The target is the Roadblock/LAMTOR2 domain-containing protein from Acidobacteriota bacterium.

Target sequence: MSFRDVLEGIRERVEGTLAVSLLGLDGITVDSINPGRVPLDVMGAEFSGFLKSIRLSNTELNTGEVQQFSLVTERYIAFVSAVTTEYYVLLVTTSNGNYGRARFELARAKQVLRDELS

Starting binder design: HRRRKRLLRRLDKALDKFEAEHPDADDDALEFVFNKVFDIMENYDEDDEDELDFDELFEEALEEYEEQQR

Backbone model:
């Protein structure tokens, strides 16, 4: 199964998906689907920085590995799901997105992506 | 890694079947059962992949989830 196939599966199964992207920690996009035409390059750079900062803080707090976080705004929800130490998925949905479905599909996709990246 | 890919395919197929058989399971339930069964797969000993019955494991995980929701 290709990276694109996994990302397309997320888009198909999560209602309200505006974009989904597999990124390296430096914000470099491995692959993406952006039907909502969000500024995905800018968002990728910003959320890569957020993940780095959260990991740094998490190390200081000794709470274990960072798995996932989200940002809920008036217009969208952004989900960041860590896949490996080097890669993560950014999923952007409308603000009406189904949070539970998004979390489930990201958990499912994470394991497939980890296998493909190994 | 070929073994892990094969196990993931089996798990994923069983998950699709499970979801189809449980249309009333909400997304929180689906996430719980997936994580539970995936953890079992990850910690399964040796190359004895034929002993994993994912269909049974998903049903057992759902029972556990429902007990926690009481």

Every structure and every verdict on binding below is a computed prediction; none has been measured.

### Mutant 1: Asp12Gln + Leu15Ile + Asp16Gln

All three substitutions lie on the binder's first helix, and all three residues face the target's Arg108. In the starting design, Asp12 and Asp16 each form a salt bridge with it, while Leu15 packs against both Arg108 and the target's Phe104. The glutamines keep polarity but give up negative charge; isoleucine stays greasy but branches closer to the backbone.

The combination is computed to be unfavorable, and the starting design remains the best design so far. The model finds no reliable placement for any of the three new side chains. Weaker charge pairing with Arg108 may contribute, but with three neighbors changed at once, no single substitution can be blamed.

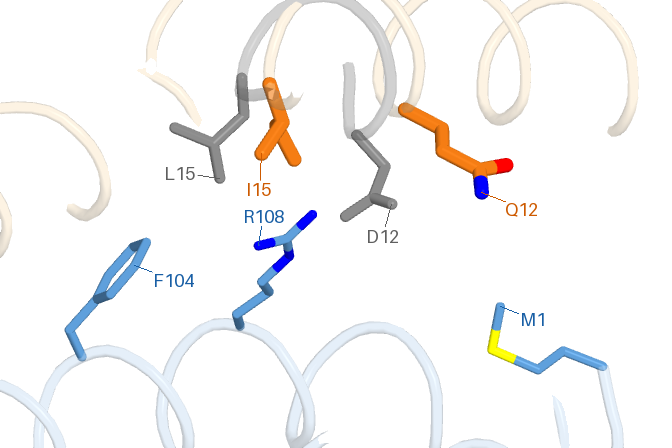
Close-up of Asp12Gln and Leu15Ile, laid onto the earlier design's pose, with the old side chains in gray, the new ones in orange and the target's Met1, Phe104 and Arg108 in blue. Dashes in these pictures mark polar contacts in a single prediction; the text follows the consensus of the predictions, so the two can differ.

### Mutant 2: Phe34Gln

Phe34 sits on the binder's second helix, where its aromatic ring packs against the target's Ala107, Arg108 and Gln111. Glutamine is smaller and polar, and has no ring.

Predicted binding is weaker, so Phe34 stays. Gln34 has no dependable position in the model. Since this is the only change, the loss belongs to it, and the likely reason is that a polar side chain cannot replace the broad nonpolar surface of phenylalanine.

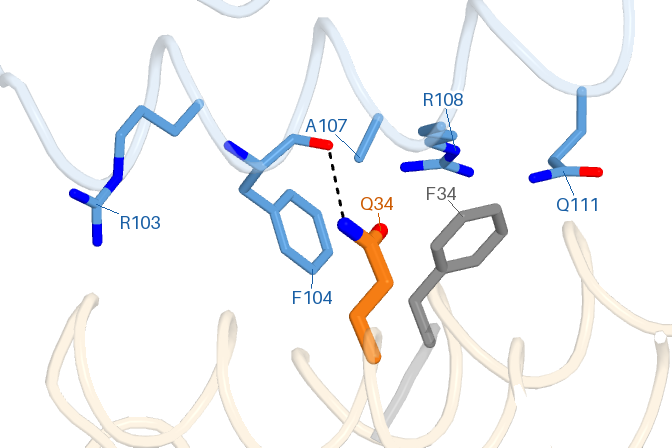
Close-up of Phe34Gln, with the target's Arg103, Phe104, Ala107, Arg108 and Gln111.

### Mutant 3: Glu42Asp

Glu42 is also on the second helix, but it has no lasting contact with the target. Aspartate carries the same negative charge on a side chain one carbon shorter.

This substitution is computed to be favorable, and Glu42Asp is carried forward in the new best design so far. Asp42 makes no lasting contact with the target either, so the contacts leave the improvement unexplained.

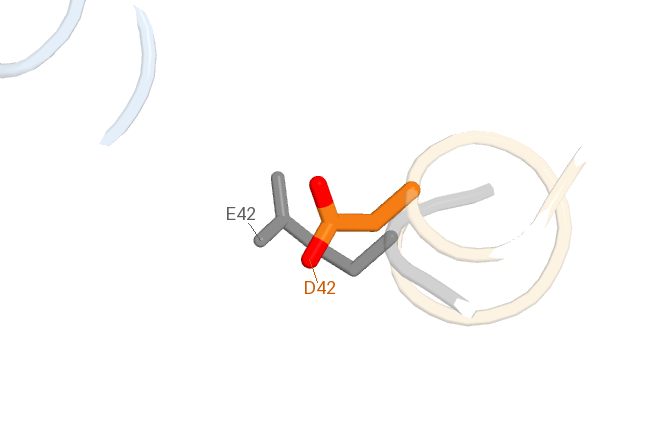
Close-up of Glu42Asp, with no target residue near enough to be drawn.

### Mutant 4: Asp16Gly + Glu31Ala

Asp16, on the first helix, forms a salt bridge with the target's Arg108. Glu31, on the second, forms one with Arg103 and also packs against Arg103 and Phe104. Glycine removes the first side chain entirely; alanine leaves only a methyl group in place of the second.

Predicted binding is much weaker, and neither change is kept. Neither new residue is placed with confidence. Two negative charges facing target arginines disappear together, which probably matters, though the mutant cannot divide the loss between them.

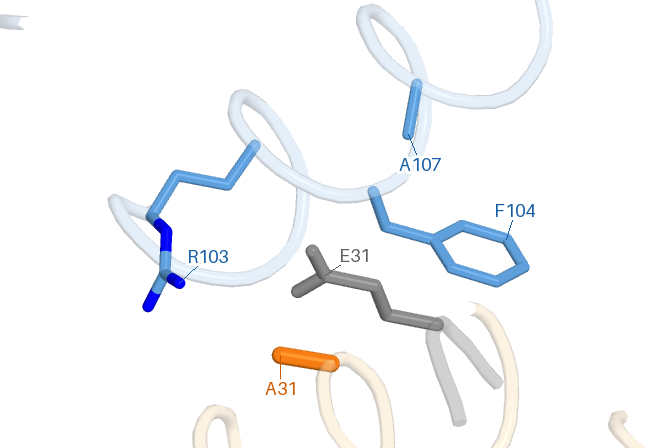
Close-up of Glu31Ala, with the target's Arg103, Phe104 and Ala107.

### Mutant 5: Leu15Tyr + Leu30Met

These two leucines approach the target's Phe104 from different helices. Leu15 packs against Phe104 and Arg108, and Leu30 against Phe104. Tyrosine is larger and aromatic, with a hydroxyl group; methionine remains nonpolar but is longer and more flexible.

The pair is computed to be highly unfavorable, and both leucines are retained. The model gives no trustworthy position for either replacement. A change of shape on both sides of Phe104 may be hard to accommodate, but the two effects cannot be separated.

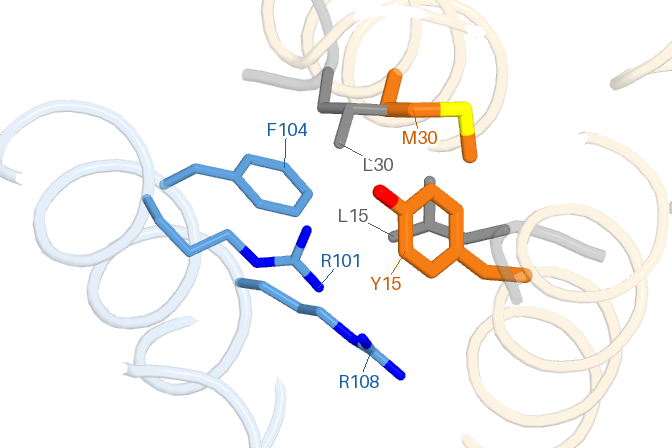
Close-up of Leu15Tyr and Leu30Met, with the target's Arg101, Phe104 and Arg108.

### Mutant 6: Glu19Arg + Glu31His

Glu19, near the end of the first helix, forms a salt bridge with the target's Arg101. Glu31 pairs with Arg103 and packs against Arg103 and Phe104. One substitution reverses a charge; the other replaces an acid with an aromatic ring that is neutral or positively charged.

Predicted binding falls sharply, and the best design so far is unchanged. Neither Arg19 nor His31 settles into a credible position. Arginine at position 19 would place like charge near Arg101, a plausible source of repulsion, while the loss of Glu31 may add to the harm.

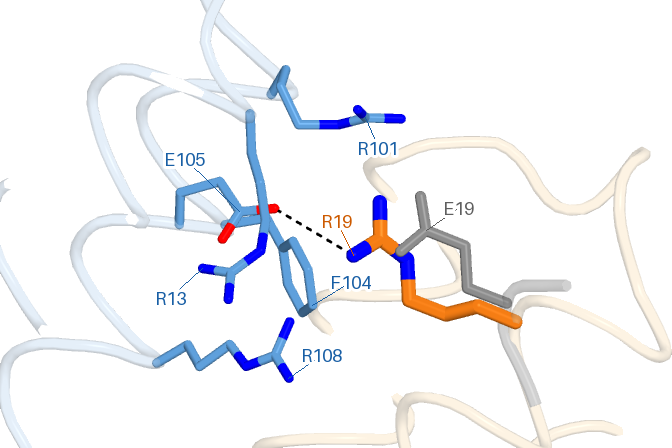
Close-up of Glu19Arg, with the target's Arg13, Arg101, Phe104, Glu105 and Arg108.

### Mutant 7: Leu8Gln

Leu8, on the first helix, packs against the target's Val112 and Asp115. Glutamine is similar in length but ends in a polar amide.

Alone, this substitution is computed to be highly unfavorable, and Leu8 stays. Gln8 has no convincing pose. A likely reason is that the polar amide is a poor partner for Val112, where leucine offers a nonpolar surface.

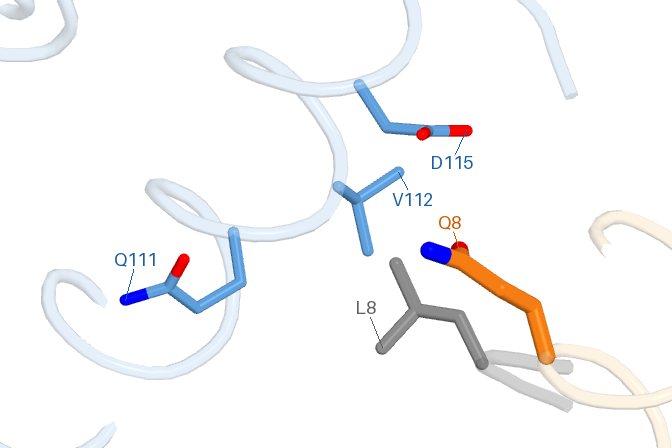
Close-up of Leu8Gln, laid onto the earlier design's pose, with the target's Gln111, Val112 and Asp115.

### Mutant 8: Lys5Tyr

Lys5 lies near the start of the first helix, beside two acidic target residues. It packs against Asp115 and forms a salt bridge with Glu116. Tyrosine brings an aromatic ring and a hydroxyl group but no positive charge.

Predicted binding is much weaker, so the lysine is retained. The model cannot place Tyr5 with confidence. The missing positive charge is the simplest explanation, because tyrosine cannot form a salt bridge with either acid.

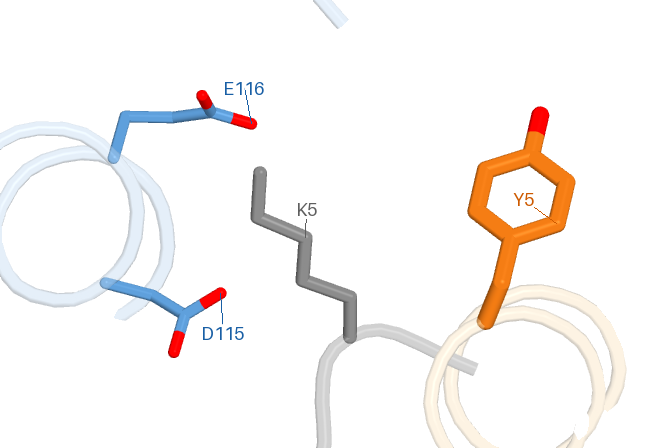
Close-up of Lys5Tyr, laid onto the earlier design's pose, with the target's Asp115 and Glu116.

### Mutant 9: Arg4Tyr + Leu15Ile + Phe34Tyr

Arg4 forms a salt bridge with the target's Asp115. Leu15 packs against Phe104 and Arg108, and Phe34 against Ala107, Arg108 and Gln111. The mutant exchanges a positive charge for a ring, changes the branching of a nonpolar residue, and adds a hydroxyl group to a phenylalanine.

The combination is computed to be highly unfavorable, and none of it is adopted. All three new side chains lack a reliable pose. Losing the positive charge opposite Asp115 may be part of the cause, but the result does not show how much each substitution contributes.

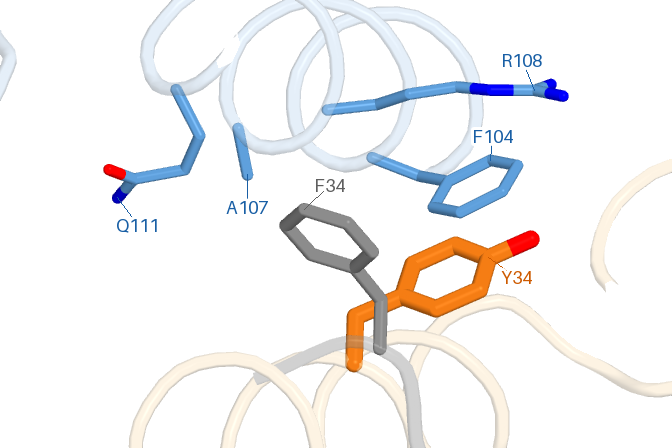
Close-up of Phe34Tyr, laid onto the earlier design's pose, with the target's Phe104, Ala107, Arg108 and Gln111.

### Mutant 10: Glu19Leu

Here position 19 changes alone. Glu19 holds its salt bridge with the target's Arg101, and leucine would put an uncharged, nonpolar side chain in its place.

Predicted binding drops by a large margin, and Glu19 remains. Leu19 is not confidently placed. The probable reason is the lost negative charge: leucine cannot pair with Arg101.

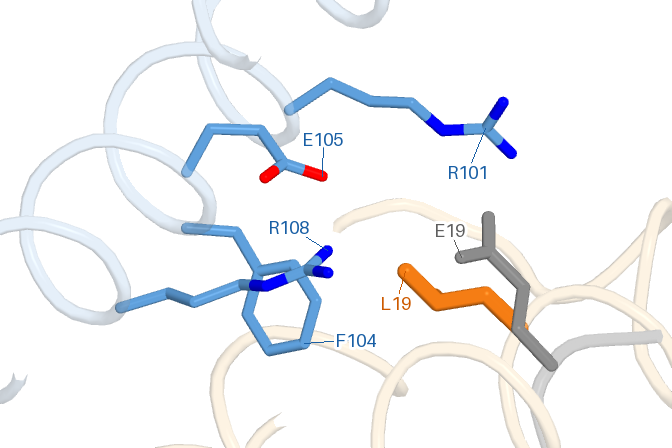
Close-up of Glu19Leu, with the target's Arg101, Phe104, Glu105 and Arg108.

### Mutant 11: Arg9Gly + Glu19Ile + Phe34Ser

Arg9, on the first helix, has no lasting contact with the target. Glu19 pairs with Arg101, and Phe34 packs against Ala107, Arg108 and Gln111. The new residues are a flexible glycine, a nonpolar isoleucine and a small, polar serine.

This mutant is computed to be highly unfavorable, leaving the best design so far in place. No replacement has a dependable position. The loss of a charge at 19 and of a large ring at 34 could both contribute; the part played by Arg9Gly is unknown.

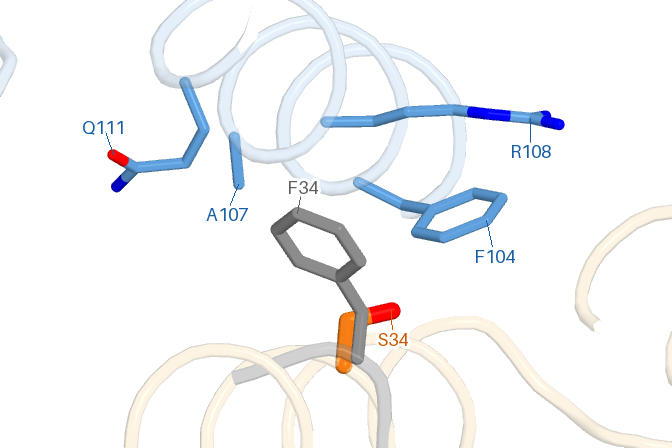
Close-up of Phe34Ser, laid onto the earlier design's pose, with the target's Phe104, Ala107, Arg108 and Gln111.

### Mutant 12: Leu8Ala + Leu15Phe + Leu30Gln

Three leucines change together. Leu8 packs against the target's Val112 and Asp115, Leu15 against Phe104 and Arg108, and Leu30 against Phe104. Alanine is much smaller, phenylalanine is bulkier and aromatic, and glutamine is polar.

Predicted binding is far weaker, and all three leucines are kept. The model is unsure where any of the new side chains belong. The likely problem is a disturbed nonpolar contact surface, although the mutant does not reveal which position matters most.

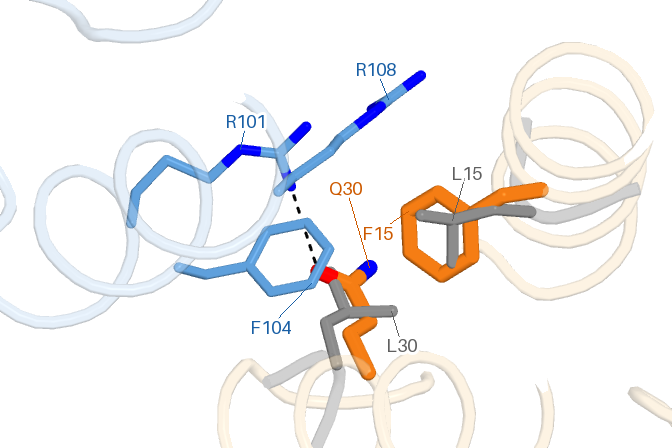
Close-up of Leu15Phe and Leu30Gln, with the target's Arg101, Phe104 and Arg108.

### Mutant 13: Phe38Val + Glu46Leu

Phe38, on the second helix, packs against the target's Gln111. Glu46 lies in a loop and has no lasting contact with the target. Valine is smaller than phenylalanine but still nonpolar; leucine replaces a charged side chain with a nonpolar one.

The pair is computed to be highly favorable, and both substitutions join Glu42Asp in the new best design so far. Val38 still packs against Gln111, while Leu46 touches nothing on the target steadily. Elsewhere, Arg4 gains a hydrogen bond to Gln111, and Phe34 now packs against Phe104 too. These added contacts may help, but credit cannot be divided between the two substitutions.

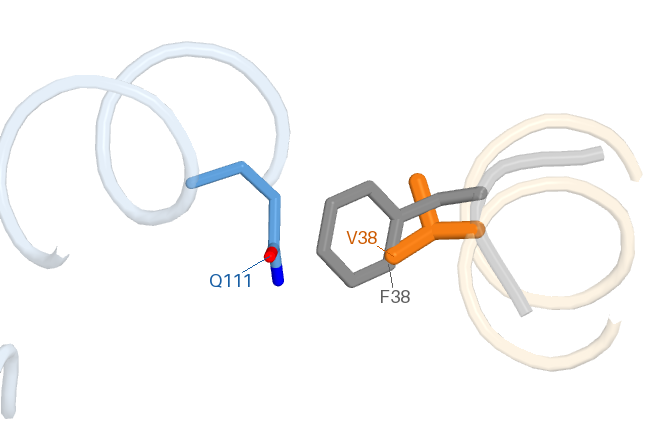
Close-up of Phe38Val, with the target's Gln111.

### Mutant 14: Leu8Arg

In the current best design, Leu8 packs against the target's Gln111 and Val112. Arginine is longer and positively charged, with the acidic Asp115 and the basic Arg114 both in the neighborhood.

Predicted binding is much weaker, and Leu8 stays. Arg8 does form a salt bridge with Asp115, but it also sits close to the like charge of Arg114. Meanwhile Arg4 loses both its salt bridge with Asp115 and its hydrogen bond to Gln111. The new charge pair probably fails to repay the lost contacts.

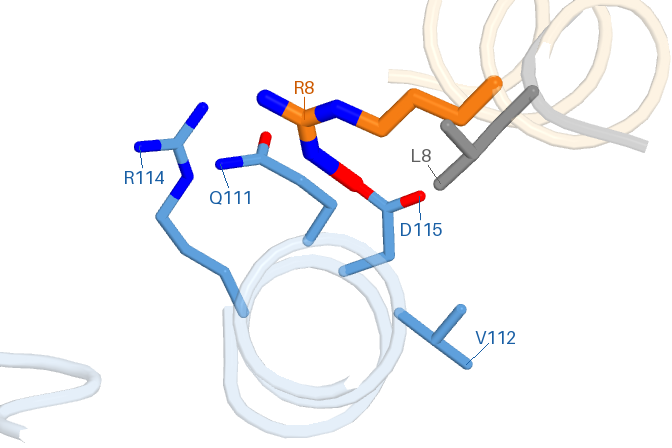
Close-up of Leu8Arg, with the target's Gln111, Val112, Arg114 and Asp115.

### Mutant 15: His1Ser + Asp12Leu + Asp27Gly

His1, in the loop at the start of the chain, packs against the target's Ser118. Asp12 forms a salt bridge with Arg108. Asp27, on the second helix, packs against Gly100 and Arg101, forms a salt bridge with Arg101, and hydrogen-bonds to that residue's backbone. Serine is smaller, leucine is nonpolar, and glycine has no side chain beyond hydrogen.

The trio is computed to be favorable, and all three substitutions are carried forward. Ser1 has no lasting contact, and Gly27 only grazes the target. Leu12, however, packs against Arg108, and Glu19 gains a salt bridge with Arg108 while keeping the one with Arg101. These contacts may offset the losses, but the separate effects remain unknown.

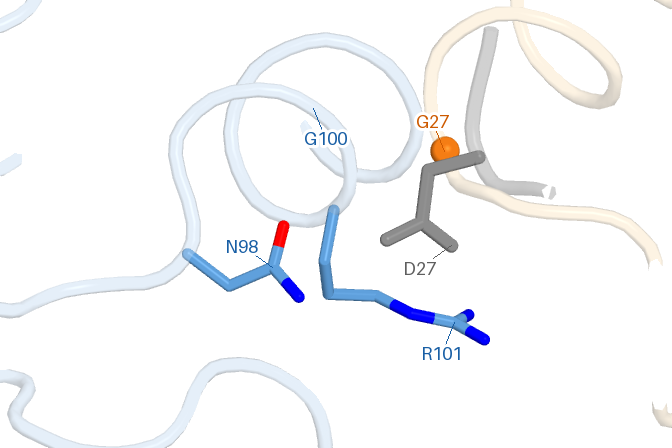
Close-up of Asp27Gly, with the target's Asn98, Gly100 and Arg101.

### Mutant 16: Glu19Gln + Asn35Pro

Glu19 now forms salt bridges with the target's Arg101 and Arg108 and packs against Phe104, though it also lies near the like charge of Glu105. Asn35, on the second helix, makes only slight contact with Ala107. Glutamine removes the charge at 19, and proline is generally a poor fit inside a helix.

Predicted binding is weaker, and neither substitution is kept. Gln19 still packs against Phe104 and hydrogen-bonds to Arg108, but both salt bridges are gone. Pro35 has no lasting contact, and Glu31 no longer packs against Phe104. Lost charge pairing and a strained helix are both plausible causes.

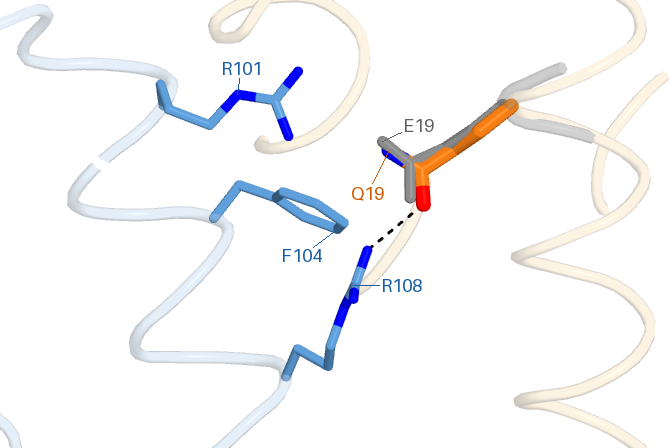
Close-up of Glu19Gln, with the target's Arg101, Phe104 and Arg108.

### Mutant 17: Asp16Lys + Asn35His

In the best design so far, Asp16 is only lightly in contact with the target's Arg108, and Asn35 with Ala107. Lysine reverses the charge at 16, while histidine adds an aromatic ring at 35.

The pair is computed to be unfavorable, and the best design so far stands. Neither new side chain keeps a steady contact with the target. A positive charge near Arg108 may be unwelcome, but the effect of Asn35His cannot be separated from it.

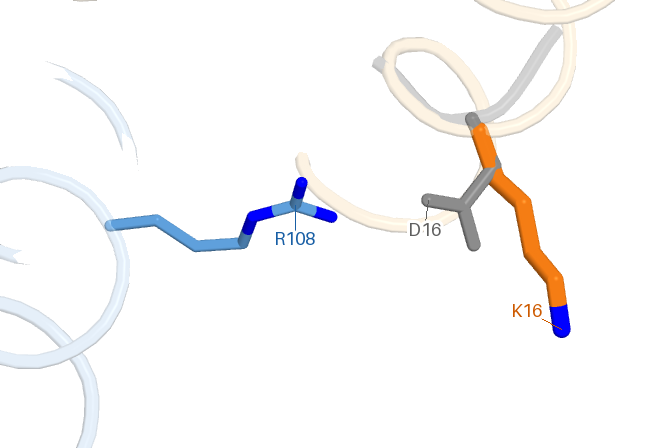
Close-up of Asp16Lys, with the target's Arg108.

The overall best is therefore the design from mutant 15, which carries His1Ser, Asp12Leu, Asp27Gly, Phe38Val, Glu42Asp and Glu46Leu. Its predicted binding is far stronger than that of the starting design.

Final design: SRRRKRLLRRLLKALDKFEAEHPDADGDALEFVFNKVVDIMDNYDLDDEDELDFDELFEEALEEYEEQQR

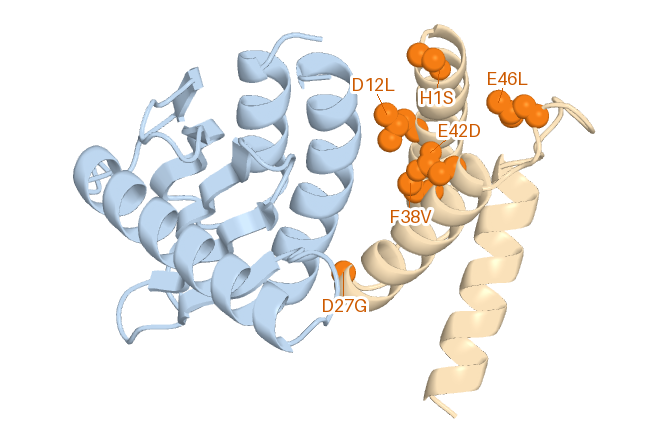
The whole final complex, with the target in pale blue, the binder in pale orange, and the side chains that differ from the start shown as orange spheres.

### What this target wants from a binder

The predictions favor a two-helix surface that combines nonpolar packing with well-placed charge. Nonpolar side chains belong around the target's Phe104, Arg108, Gln111 and Val112. Leucine at binder position 8 has the clearest support there, since glutamine and arginine each do much worse alone. Phenylalanine at 34 is also supported by a single substitution, to glutamine. Leucines at 15 and 30 look worth keeping, but their replacements were tested only in combinations.

Charge should complement the target. Acidic Glu19 suits Arg101 and Arg108: leucine alone is strongly unfavorable, and the mutants with arginine, isoleucine or glutamine also do worse. Glu31 appears to serve Arg103 in the same way, though with less certainty, because it never changes alone. At the other end of the interface, Lys5 suits the acidic Asp115 and Glu116, and Arg4 probably suits Asp115.

Not every charge or large ring is needed. Leucine at 12 and glycine at 27 occur in a favorable trio, and valine at 38 in a highly favorable pair, so these positions tolerate change in those settings without proving that each change helps. Asp16 is best left alone for now, as every mutant that alters it does worse, always with other changes present. The favorable Glu42Asp is a reminder that contacts do not explain everything.

The main things to avoid are polar or charged replacements at Leu8, loss of the ring at Phe34, and removal of the charges at Lys5 and Glu19. A new salt bridge is no guarantee of improvement either: Arg8 gains one with Asp115, yet its predicted binding is much weaker.